User: The binder covers a mostly helical surface on a bacterial ribbon-helix-helix protein of the CopG family. What lies against that surface?

Target: MPGKTISAYADAETARRVEALARIEDRAPSQIAAAALRFYLRLPPDAHDAIRQVEALGDAHDVEVLVETMTRDLLKARSEVSLRKMADAMAERGIGAGLDDEAAIEAEAVRLTRPGRWRR

Starting binder, a 90-residue minibinder: SSEEVEEQIEEVIEVLEEQIEENPGNPPIDYLNKLAIKVLKRLAKQSGGMSLEEVLEKASAPLSEILDGDEDLEDQLEDHFDYFIVVVSR

Computed backbone of the complex, before any changes:
């Protein structure tokens, strides 16, 4: 079954923000909307329910806390992916292989942090 | 205040230590995180008046030298360090 256009009303503020984000990401506004929809659909029904309840019963601070908590978890997940990619690349290049000498690591840290080096 | 920044740096160090413990026997992670910890401790002593963000930025440049200036890996290091700002921003 082929794809299908799904339409939604966006008030002026929401439309303006989507267009601004689309420019930052160099994407069409419809691509932003599709990505948001796909993300929402990956969430389980209980998450949909929780989002609705916080928005319906909470105040602006409660919504802010919801967004902040989600953001923290997303950034943690990205950080873990980045760490794995760095580790894989370092292993491929032989960086860090056999490096378990604390004195050598300390000497490198001293070299990298000499006062004249980072004050610029 | 510089006391707040020093406490924030200690929180970042705790996360780096946890990553070492969670990834035993991974020499690249051991090296990267141990080096980052030592760099952060030294910069904290020399950082009077710098914000946490400035300290992390100053730490990332020396660490990126280990990654041989690879632009993609430098972006990954930056993404990794952005998380630390979130950890301490409560």
């Amino acid at each position: 079954m082929p794809g299908k256009t799904i339409s939604a009303y966006a008030d002026a503020e929401t439309a303006r923000r989507v267009e601004a984000l689309a420019r930052i990401e160099d994407r069409a506004p419809s691509q932003i909307a599709a990505a948001a929809l796909r993300f929402y659909l990956r969430l389980p029904p209980d998450a949909h329910d929780a989002i609705r309840q916080v928005e319906a019963l909470g105040d602006a601070h409660d919504v802010e806390v919801l967004v902040e908590t989600m953001t923290r978890d997303l950034l943690k997940a990205r950080s873990e992916v980045s760490l794995r990619k760095m580790a894989d690349a370092m292993a491929e290049r032989g960086i860090g292989a056999g490096l378990d000498d604390e004195a050598a690591i300390e000497a490198e840290a001293v070299r990298l942090t000499r006062p004249g080096r980072w004050r610029r | 205040s510089s006391e707040e920044v020093e406490e924030q740096i200690e929180e970042v160090i705790e996360v780096l230590e946890e990553q070492i413990e969670e990834n035993p026997g991974n020499p690249p992670i051991d090296y990267l995180n141990k080096l980052a910890i030592k760099v952060l401790k030294r910069l904290a002593k020399q950082s009077g008046g710098m914000s946490l963000e400035e300290v992390l930025e100053k730490a990332s440049a020396p660490l990126s030298e280990i990654l041989d200036g690879d632009e993609d890996l430098e972006d990954q290091l930056e993404d990794h360090f952005d998380y630390f700002i979130v950890v301490v921003s409560r």

Advisor: Binder helix 2 runs along target Ile105, Ala109 and Thr113, helix 4 follows the target from Arg72 to Ala89, and helices 1 and 3 add contacts. All structures and outcomes here are computed, with no experiment behind them.

User: Every mutation is in the binder, and each trial builds on the running best. Is Lys38Leu + Lys58Phe predicted to improve recognition of the target?

Advisor: No, predicted recognition is about the same, so the start remains the running best. In helix 2, Leu38 gives up salt bridges to target Glu102 and Glu106 but keeps packing on Ile105 and adds Ala109. Phe58, in helix 3, settles against target Trp118. The bridges may be dispensable, or the new packing may compensate.

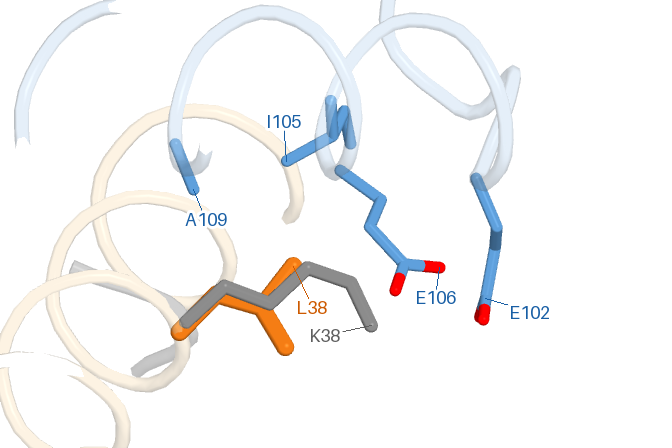
Lys38Leu beside target Glu102, Ile105, Glu106 and Ala109, with the old side chain gray, the new one orange and target residues blue. Dashes in these pictures mark polar contacts in a single prediction; the description keeps to bonds found in a majority of the models.

User: Is complex formation predicted to be favoured or disfavoured by Tyr31Phe + Leu73Pro?

Advisor: Disfavoured. Phe31 keeps the tyrosine's contacts and adds target Met90, but Pro73 loses leucine's hold on target Met86 and Ala89. Proline also disrupts helices, making this helix 4 change the likelier culprit.

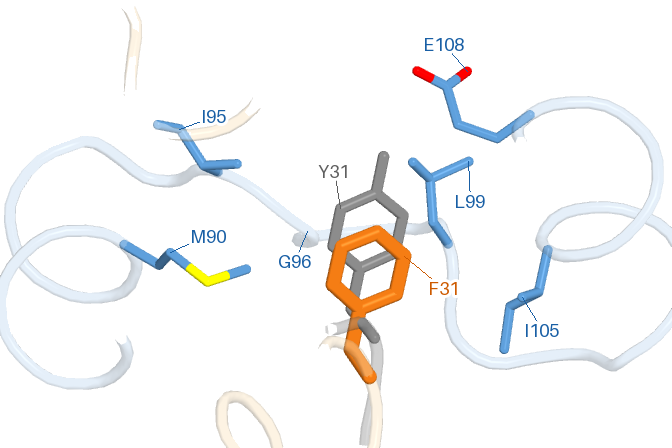
Tyr31Phe among target Met90, Gly96, Leu99 and Ile105.

User: Is the Tyr83Trp + Val86Thr variant expected to bind more tightly than the running best?

Advisor: No, it is expected to bind less tightly. In helix 4, Trp83 meets the same target residues as tyrosine, Leu75, Lys76 and Ser79, while Thr86 keeps Leu75 but loses Arg72. Binder Gln19 also leaves target Leu83. The larger ring finds no new partner, though neither mutation is tested alone.

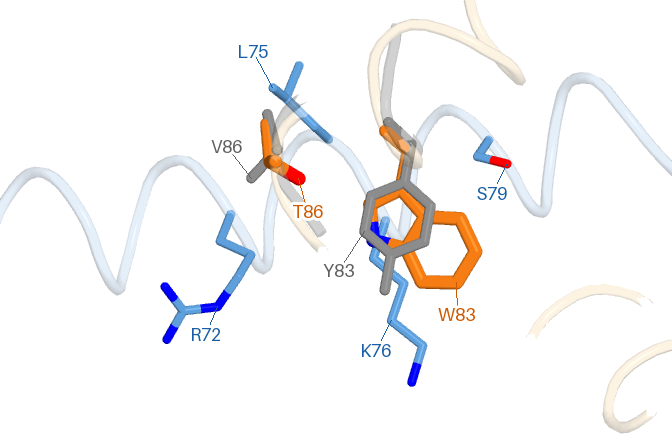
Tyr83Trp + Val86Thr against target Arg72, Leu75, Lys76 and Ser79.

User: Sort Arg42Phe + Asp70Trp + Asp82Glu by prediction: stronger binder, weaker binder or no change.

Advisor: Weaker binder, as predicted. Arg42, in helix 2, lies across target Ala109, Val110 and Thr113 and hydrogen-bonds to Thr113; phenylalanine keeps only the Thr113 packing. Loop residue Trp70 cannot make aspartate's salt bridge to target Arg93, while Glu82 preserves the bridge to Arg78. Either lost polar link could matter.

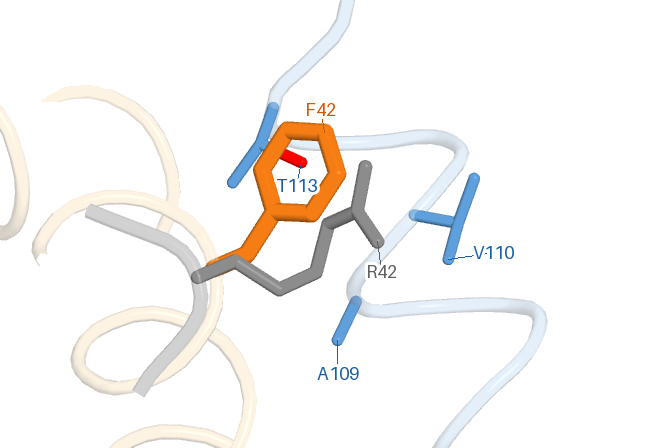
Arg42Phe beside target Ala109, Val110 and Thr113.

User: What does Lys34Tyr + Lys38His + Val86Gln do to modelled binding?

Advisor: It weakens modelled binding sharply, leaving no reliable placement on the target. Both helix 2 lysines originally pair with target Glu102, and Val86 rests on Arg72 and Leu75. Removing both charges near an acidic patch may hurt, but there are no trustworthy new contacts to check.

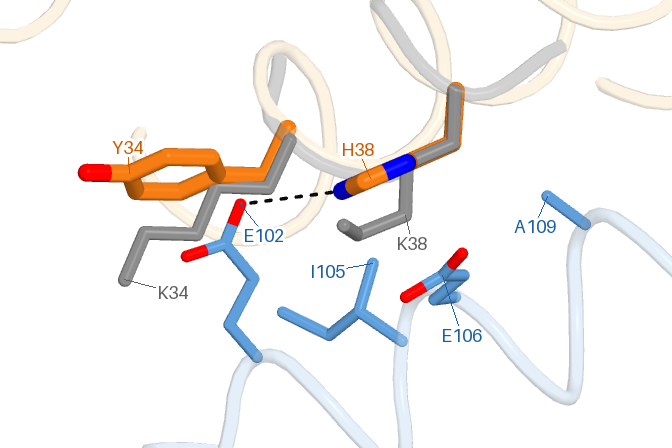
Lys38His + Lys34Tyr near target Glu102, Ile105, Glu106 and Ala109.

User: Does Lys38Val + Arg42Gln + Arg90Trp improve predicted recognition?

Advisor: No, predicted recognition worsens. Val38 loses both salt bridges and target Ile105, and the shorter Gln42 only grazes what arginine covered. At the binder's tail, Trp90 removes a likely repulsion with target Arg72 and packs on Glu68, Thr71 and Arg72, which apparently cannot offset the helix 2 losses.

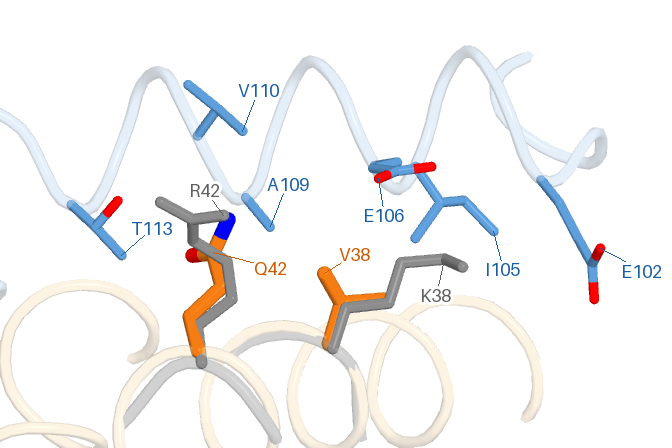
Lys38Val + Arg42Gln facing target Glu102, Ile105, Glu106, Ala109, Val110 and Thr113.

User: Do the predictions favour or disfavour complex formation with Leu35Gln + Leu67His + Arg90His?

Advisor: They strongly disfavour it, and the binder has no dependable pose. Leu35 normally nestles among target Ile105, Glu108, Ala109 and Leu112, and Leu67, in helix 3, meets Met90. Polar groups probably suit these greasy sites poorly, though the tail's His90 cannot be cleared.

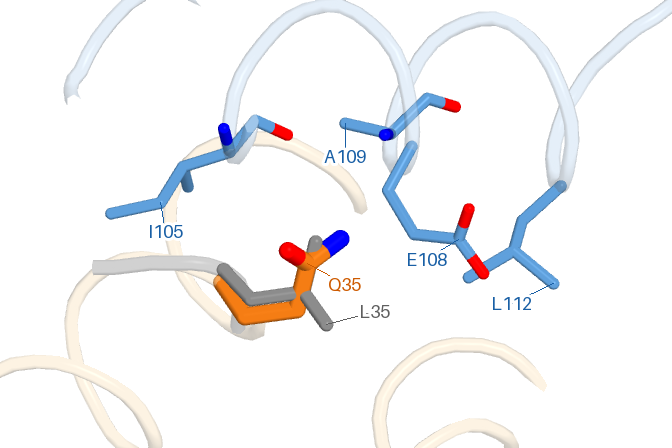
Leu35Gln amid target Ile105, Glu108, Ala109 and Leu112.

User: Should Pro27Lys + Leu43Ile + Gly69Asn bind more tightly than the running best, by prediction?

Advisor: Yes, it is predicted to bind more tightly and becomes the running best. In helix 2, Pro27 only brushes target Gly96, whereas Lys27 forms a salt bridge with Asp100. Ile43 keeps target Thr113 but loses Trp118, and loop position 69 stays out of steady contact. Binder Tyr31 and Lys38 also extend their packing. The new bridge may help, but no mutation is isolated.

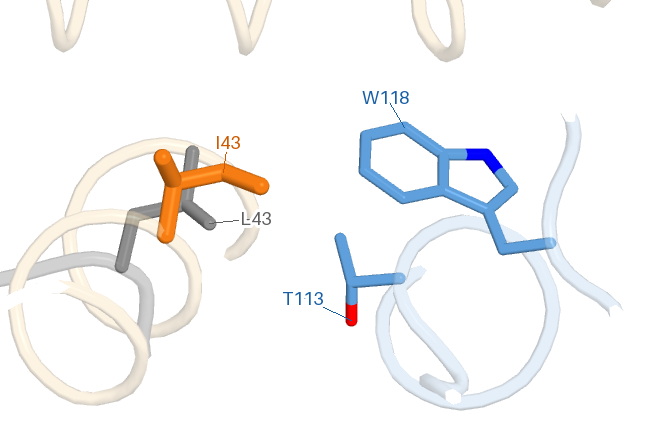
Leu43Ile beside target Thr113 and Trp118.

User: Which predicted bin takes Ile43Val + Leu73Ile: stronger, weaker or unchanged?

Advisor: Weaker, in the prediction. The smaller Val43 hardly reaches target Thr113, and Ile73 keeps Met86 but loses Ala89. Both remain hydrophobic, so reach and shape seem to matter too.

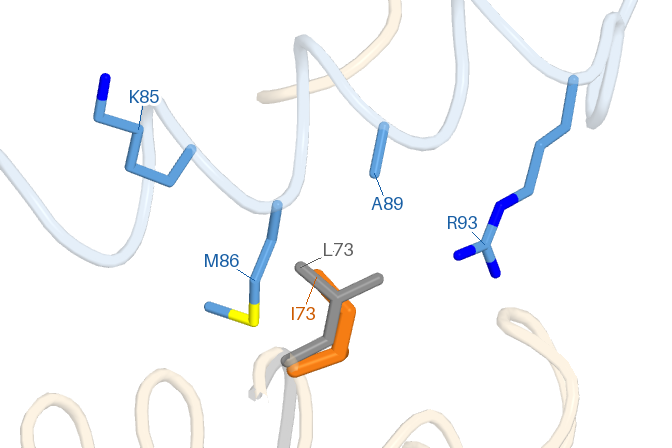
Leu73Ile near target Lys85, Met86, Ala89 and Arg93.

User: What is Gln19Tyr + Glu65Ala + Asp68Leu expected to do to binding?

Advisor: It greatly weakens expected binding. Tyr19, in helix 1, keeps target Leu83 and adds a hydrogen bond to Ser79. However, Ala65 in helix 3 loses a salt bridge to target Arg111 and packing on Leu112, and loop residue Leu68 loses a bridge to Arg93. Removing both acidic partners is a plausible cause.

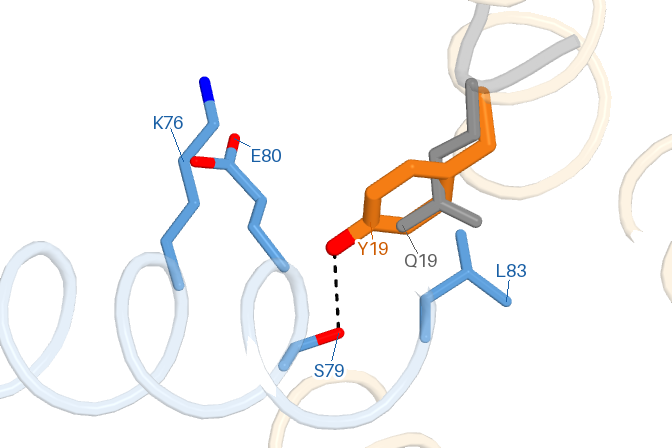
Gln19Tyr beside target Lys76, Ser79, Glu80 and Leu83.

User: Does Gln76Arg + His80Gln confer better recognition in the model?

Advisor: Yes, modelled recognition improves, and this pair joins the running best. In helix 4, Arg76 keeps glutamine's hydrogen bond to target Ser82 and its packing on Lys85 and Met86. Gln80 retains histidine's contacts and adds a hydrogen bond to the backbone of target Ser79, while binder Asp79 gains one to Ser82. Richer bonding around these serines may explain the gain.

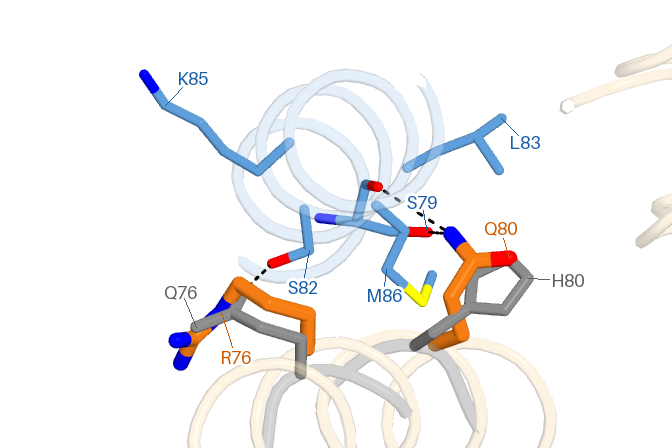
His80Gln + Gln76Arg against target Ser79, Ser82, Leu83, Lys85 and Met86.

User: Is computed complex formation favoured or disfavoured by Pro62Ile + Ile66His + Val86Trp?

Advisor: Disfavoured, despite new contacts. In helix 3, Ile62 packs on target Leu112 and Trp118, and His66 adds a hydrogen bond to Glu108. Trp86 extends to target Glu68 and Thr71. Binder Ile43 loses target Thr113 and Gln80 loses Leu83, but the contacts do not clearly explain the decline.

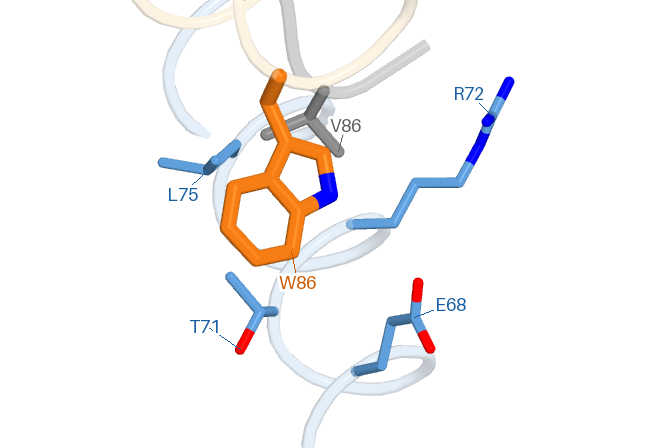
Val86Trp beside target Glu68, Thr71, Arg72 and Leu75.

User: Is Glu22Lys + Asn23Tyr predicted to bind more tightly than the running best?

Advisor: No, about as tightly in the prediction, so it is not kept. At the end of helix 1, Lys22 turns a like-charge encounter with target Glu80 into a salt bridge. Loop residue Tyr23 gains packing on target Leu83 and Arg84 and hydrogen-bonds to Arg84. The contacts leave the lack of benefit unexplained.

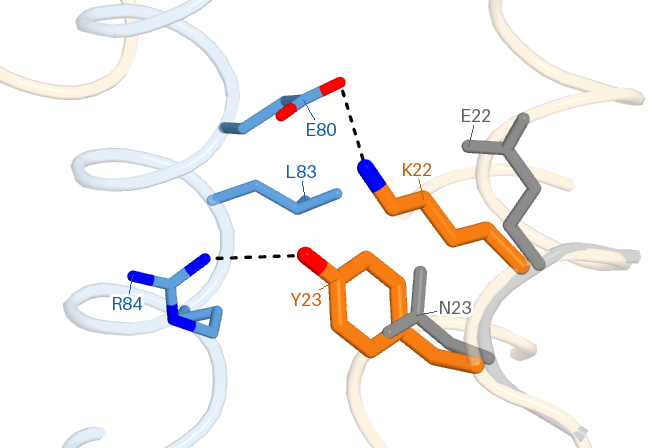
Asn23Tyr + Glu22Lys near target Glu80, Leu83 and Arg84.

User: Sort Glu22Lys + Val86Ser: predicted stronger, weaker or no change?

Advisor: No predicted change. This time Lys22 lies near target Lys76, exchanging one like-charge neighbour for another, so its salt bridge seems unreliable. Ser86 trades valine's packing for a backbone hydrogen bond with target Arg72.

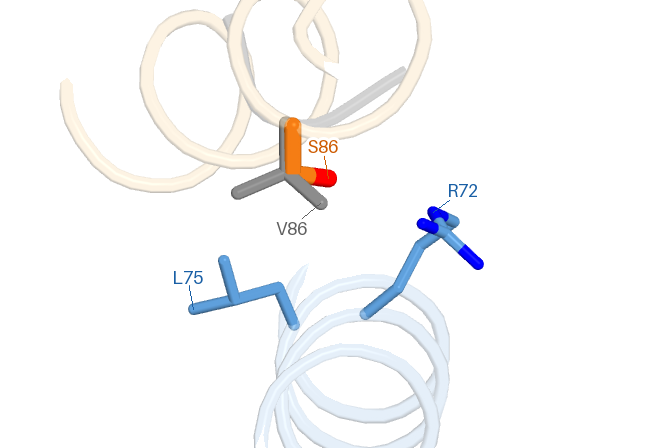
Val86Ser beside target Arg72 and Leu75.

User: What does Leu35Trp + Arg42Trp do to predicted binding?

Advisor: It weakens predicted binding. Trp35 reaches target Leu99 but leaves Ala109 and Leu112. Trp42 keeps a hydrogen bond to Thr113 yet also loses Ala109, and binder Ile66 comes off target Glu108 and Leu112. The bulky rings probably spoil a close fit.

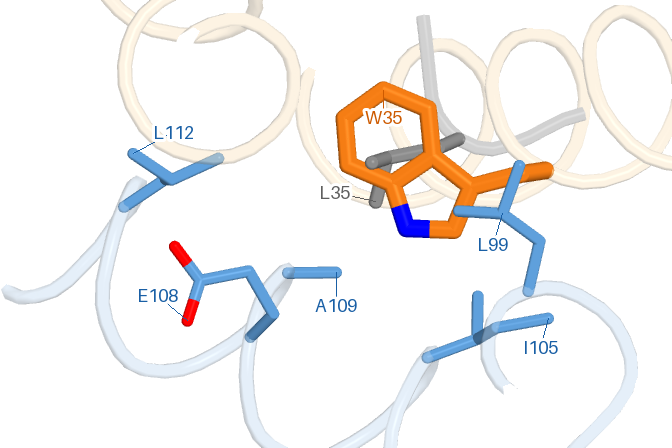
Leu35Trp among target Leu99, Ile105, Glu108, Ala109 and Leu112.

User: Is recognition expected to improve with Arg42Lys + Glu65Gln?

Advisor: No, expected recognition is essentially unaffected. Lys42 keeps arginine's packing and swaps the hydrogen bond to target Thr113 for a salt bridge to Glu106. Gln65 loses the bridge to target Arg111, which is therefore not indispensable here. A long, positive side chain seems to suit position 42.

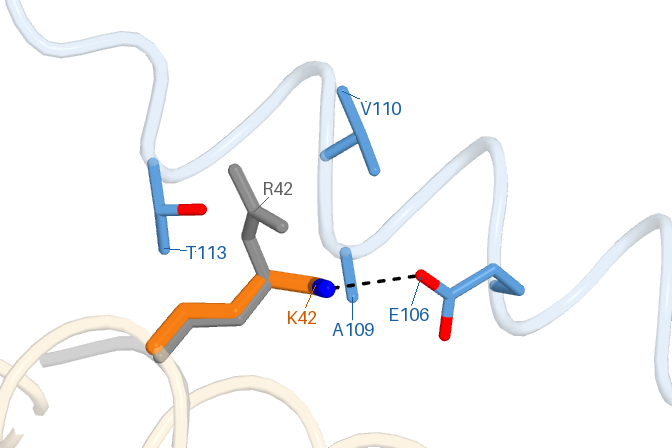
Arg42Lys beside target Glu106, Ala109, Val110 and Thr113.

User: Does Ile29Val + Lys38Gln favour or disfavour the modelled complex?

Advisor: Neither; modelled formation holds steady. In helix 2, Val29 keeps target Leu83 but loses Ala87. Gln38 gives up both salt bridges and only skims target Glu106 and Ala109. Together with the leucine variant, this suggests that position 38 can do without its charge.

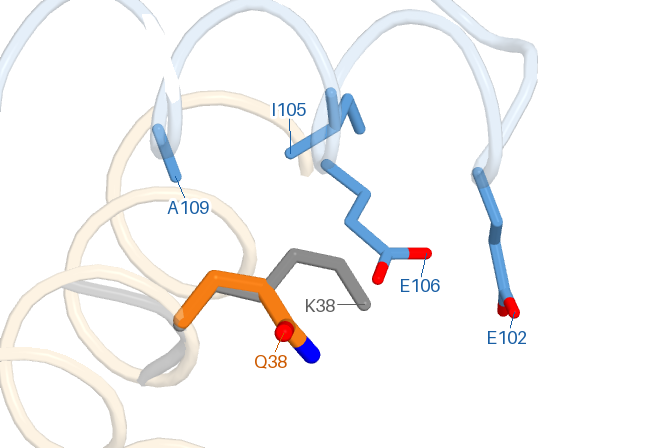
Lys38Gln near target Glu102, Ile105, Glu106 and Ala109.

User: Is Asn23Tyr + Ser47His + Val86Ser computed to bind more tightly than the running best?

Advisor: No, its computed binding is about equal. Tyr23 again engages target Leu83 and Arg84, Ser86 again makes a backbone hydrogen bond with Arg72, and loop position 47 has no lasting contact either way. Binder Gln80 loses target Leu83 and a hydrogen bond to Ser79, so gains and losses may cancel.

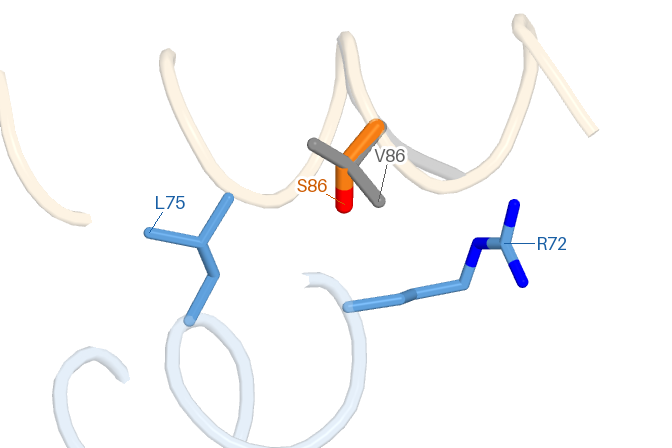
Val86Ser next to target Arg72 and Leu75.

User: Which design is best overall?

Advisor: The one carrying Pro27Lys + Leu43Ile + Gly69Asn and Gln76Arg + His80Gln. Its predicted binding is far better than the start's, with a confidently modelled interface.

Final binder: SSEEVEEQIEEVIEVLEEQIEENPGNKPIDYLNKLAIKVLKRIAKQSGGMSLEEVLEKASAPLSEILDNDEDLEDRLEDQFDYFIVVVSR

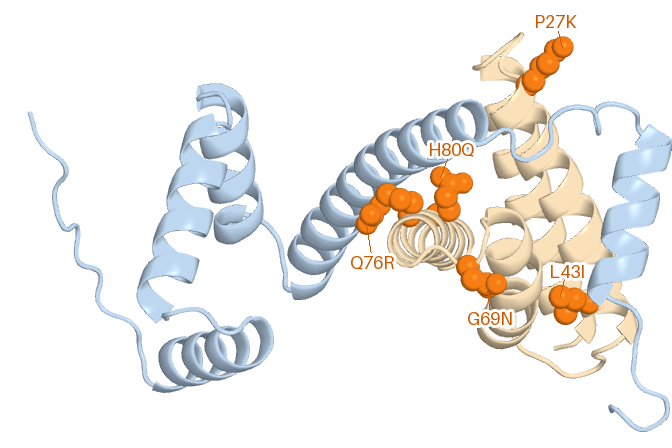
The final complex, with the target pale blue, the binder pale orange and side chains that differ from the start as orange spheres.

User: What does this target want from a binder?

Advisor: The predictions favour a close hydrophobic fit flanked by polar links, although grouped mutations make each position's role an inference. On binder helix 2, they favour leucine at 35 against target Ile105, Ala109 and Leu112, arginine or lysine at 42 across Ala109, Val110 and Thr113, and enough reach at 43 to meet Thr113. Binder Pro28, Tyr31, Leu32 and Leu67 cover target Met90.

On helix 4, they favour leucine at 73 against target Met86 and Ala89, and Arg76 with Gln80 bonding to target Ser82 and Ser79. Acidic side chains facing target Arg78 and Arg93 look worth keeping. Binder Lys27 belongs to an improving set, but its salt bridge is not evident in the final model. Binder positions 22, 23, 38 and 86 tolerate some substitutions without predicted gain.

The predictions argue against glutamine or tryptophan at 35, aromatic rings or glutamine at 42, proline or isoleucine at 73, and removing both charges at 34 and 38, or at 65 and 68. Extra contacts from bulky side chains do not by themselves bring better predicted binding.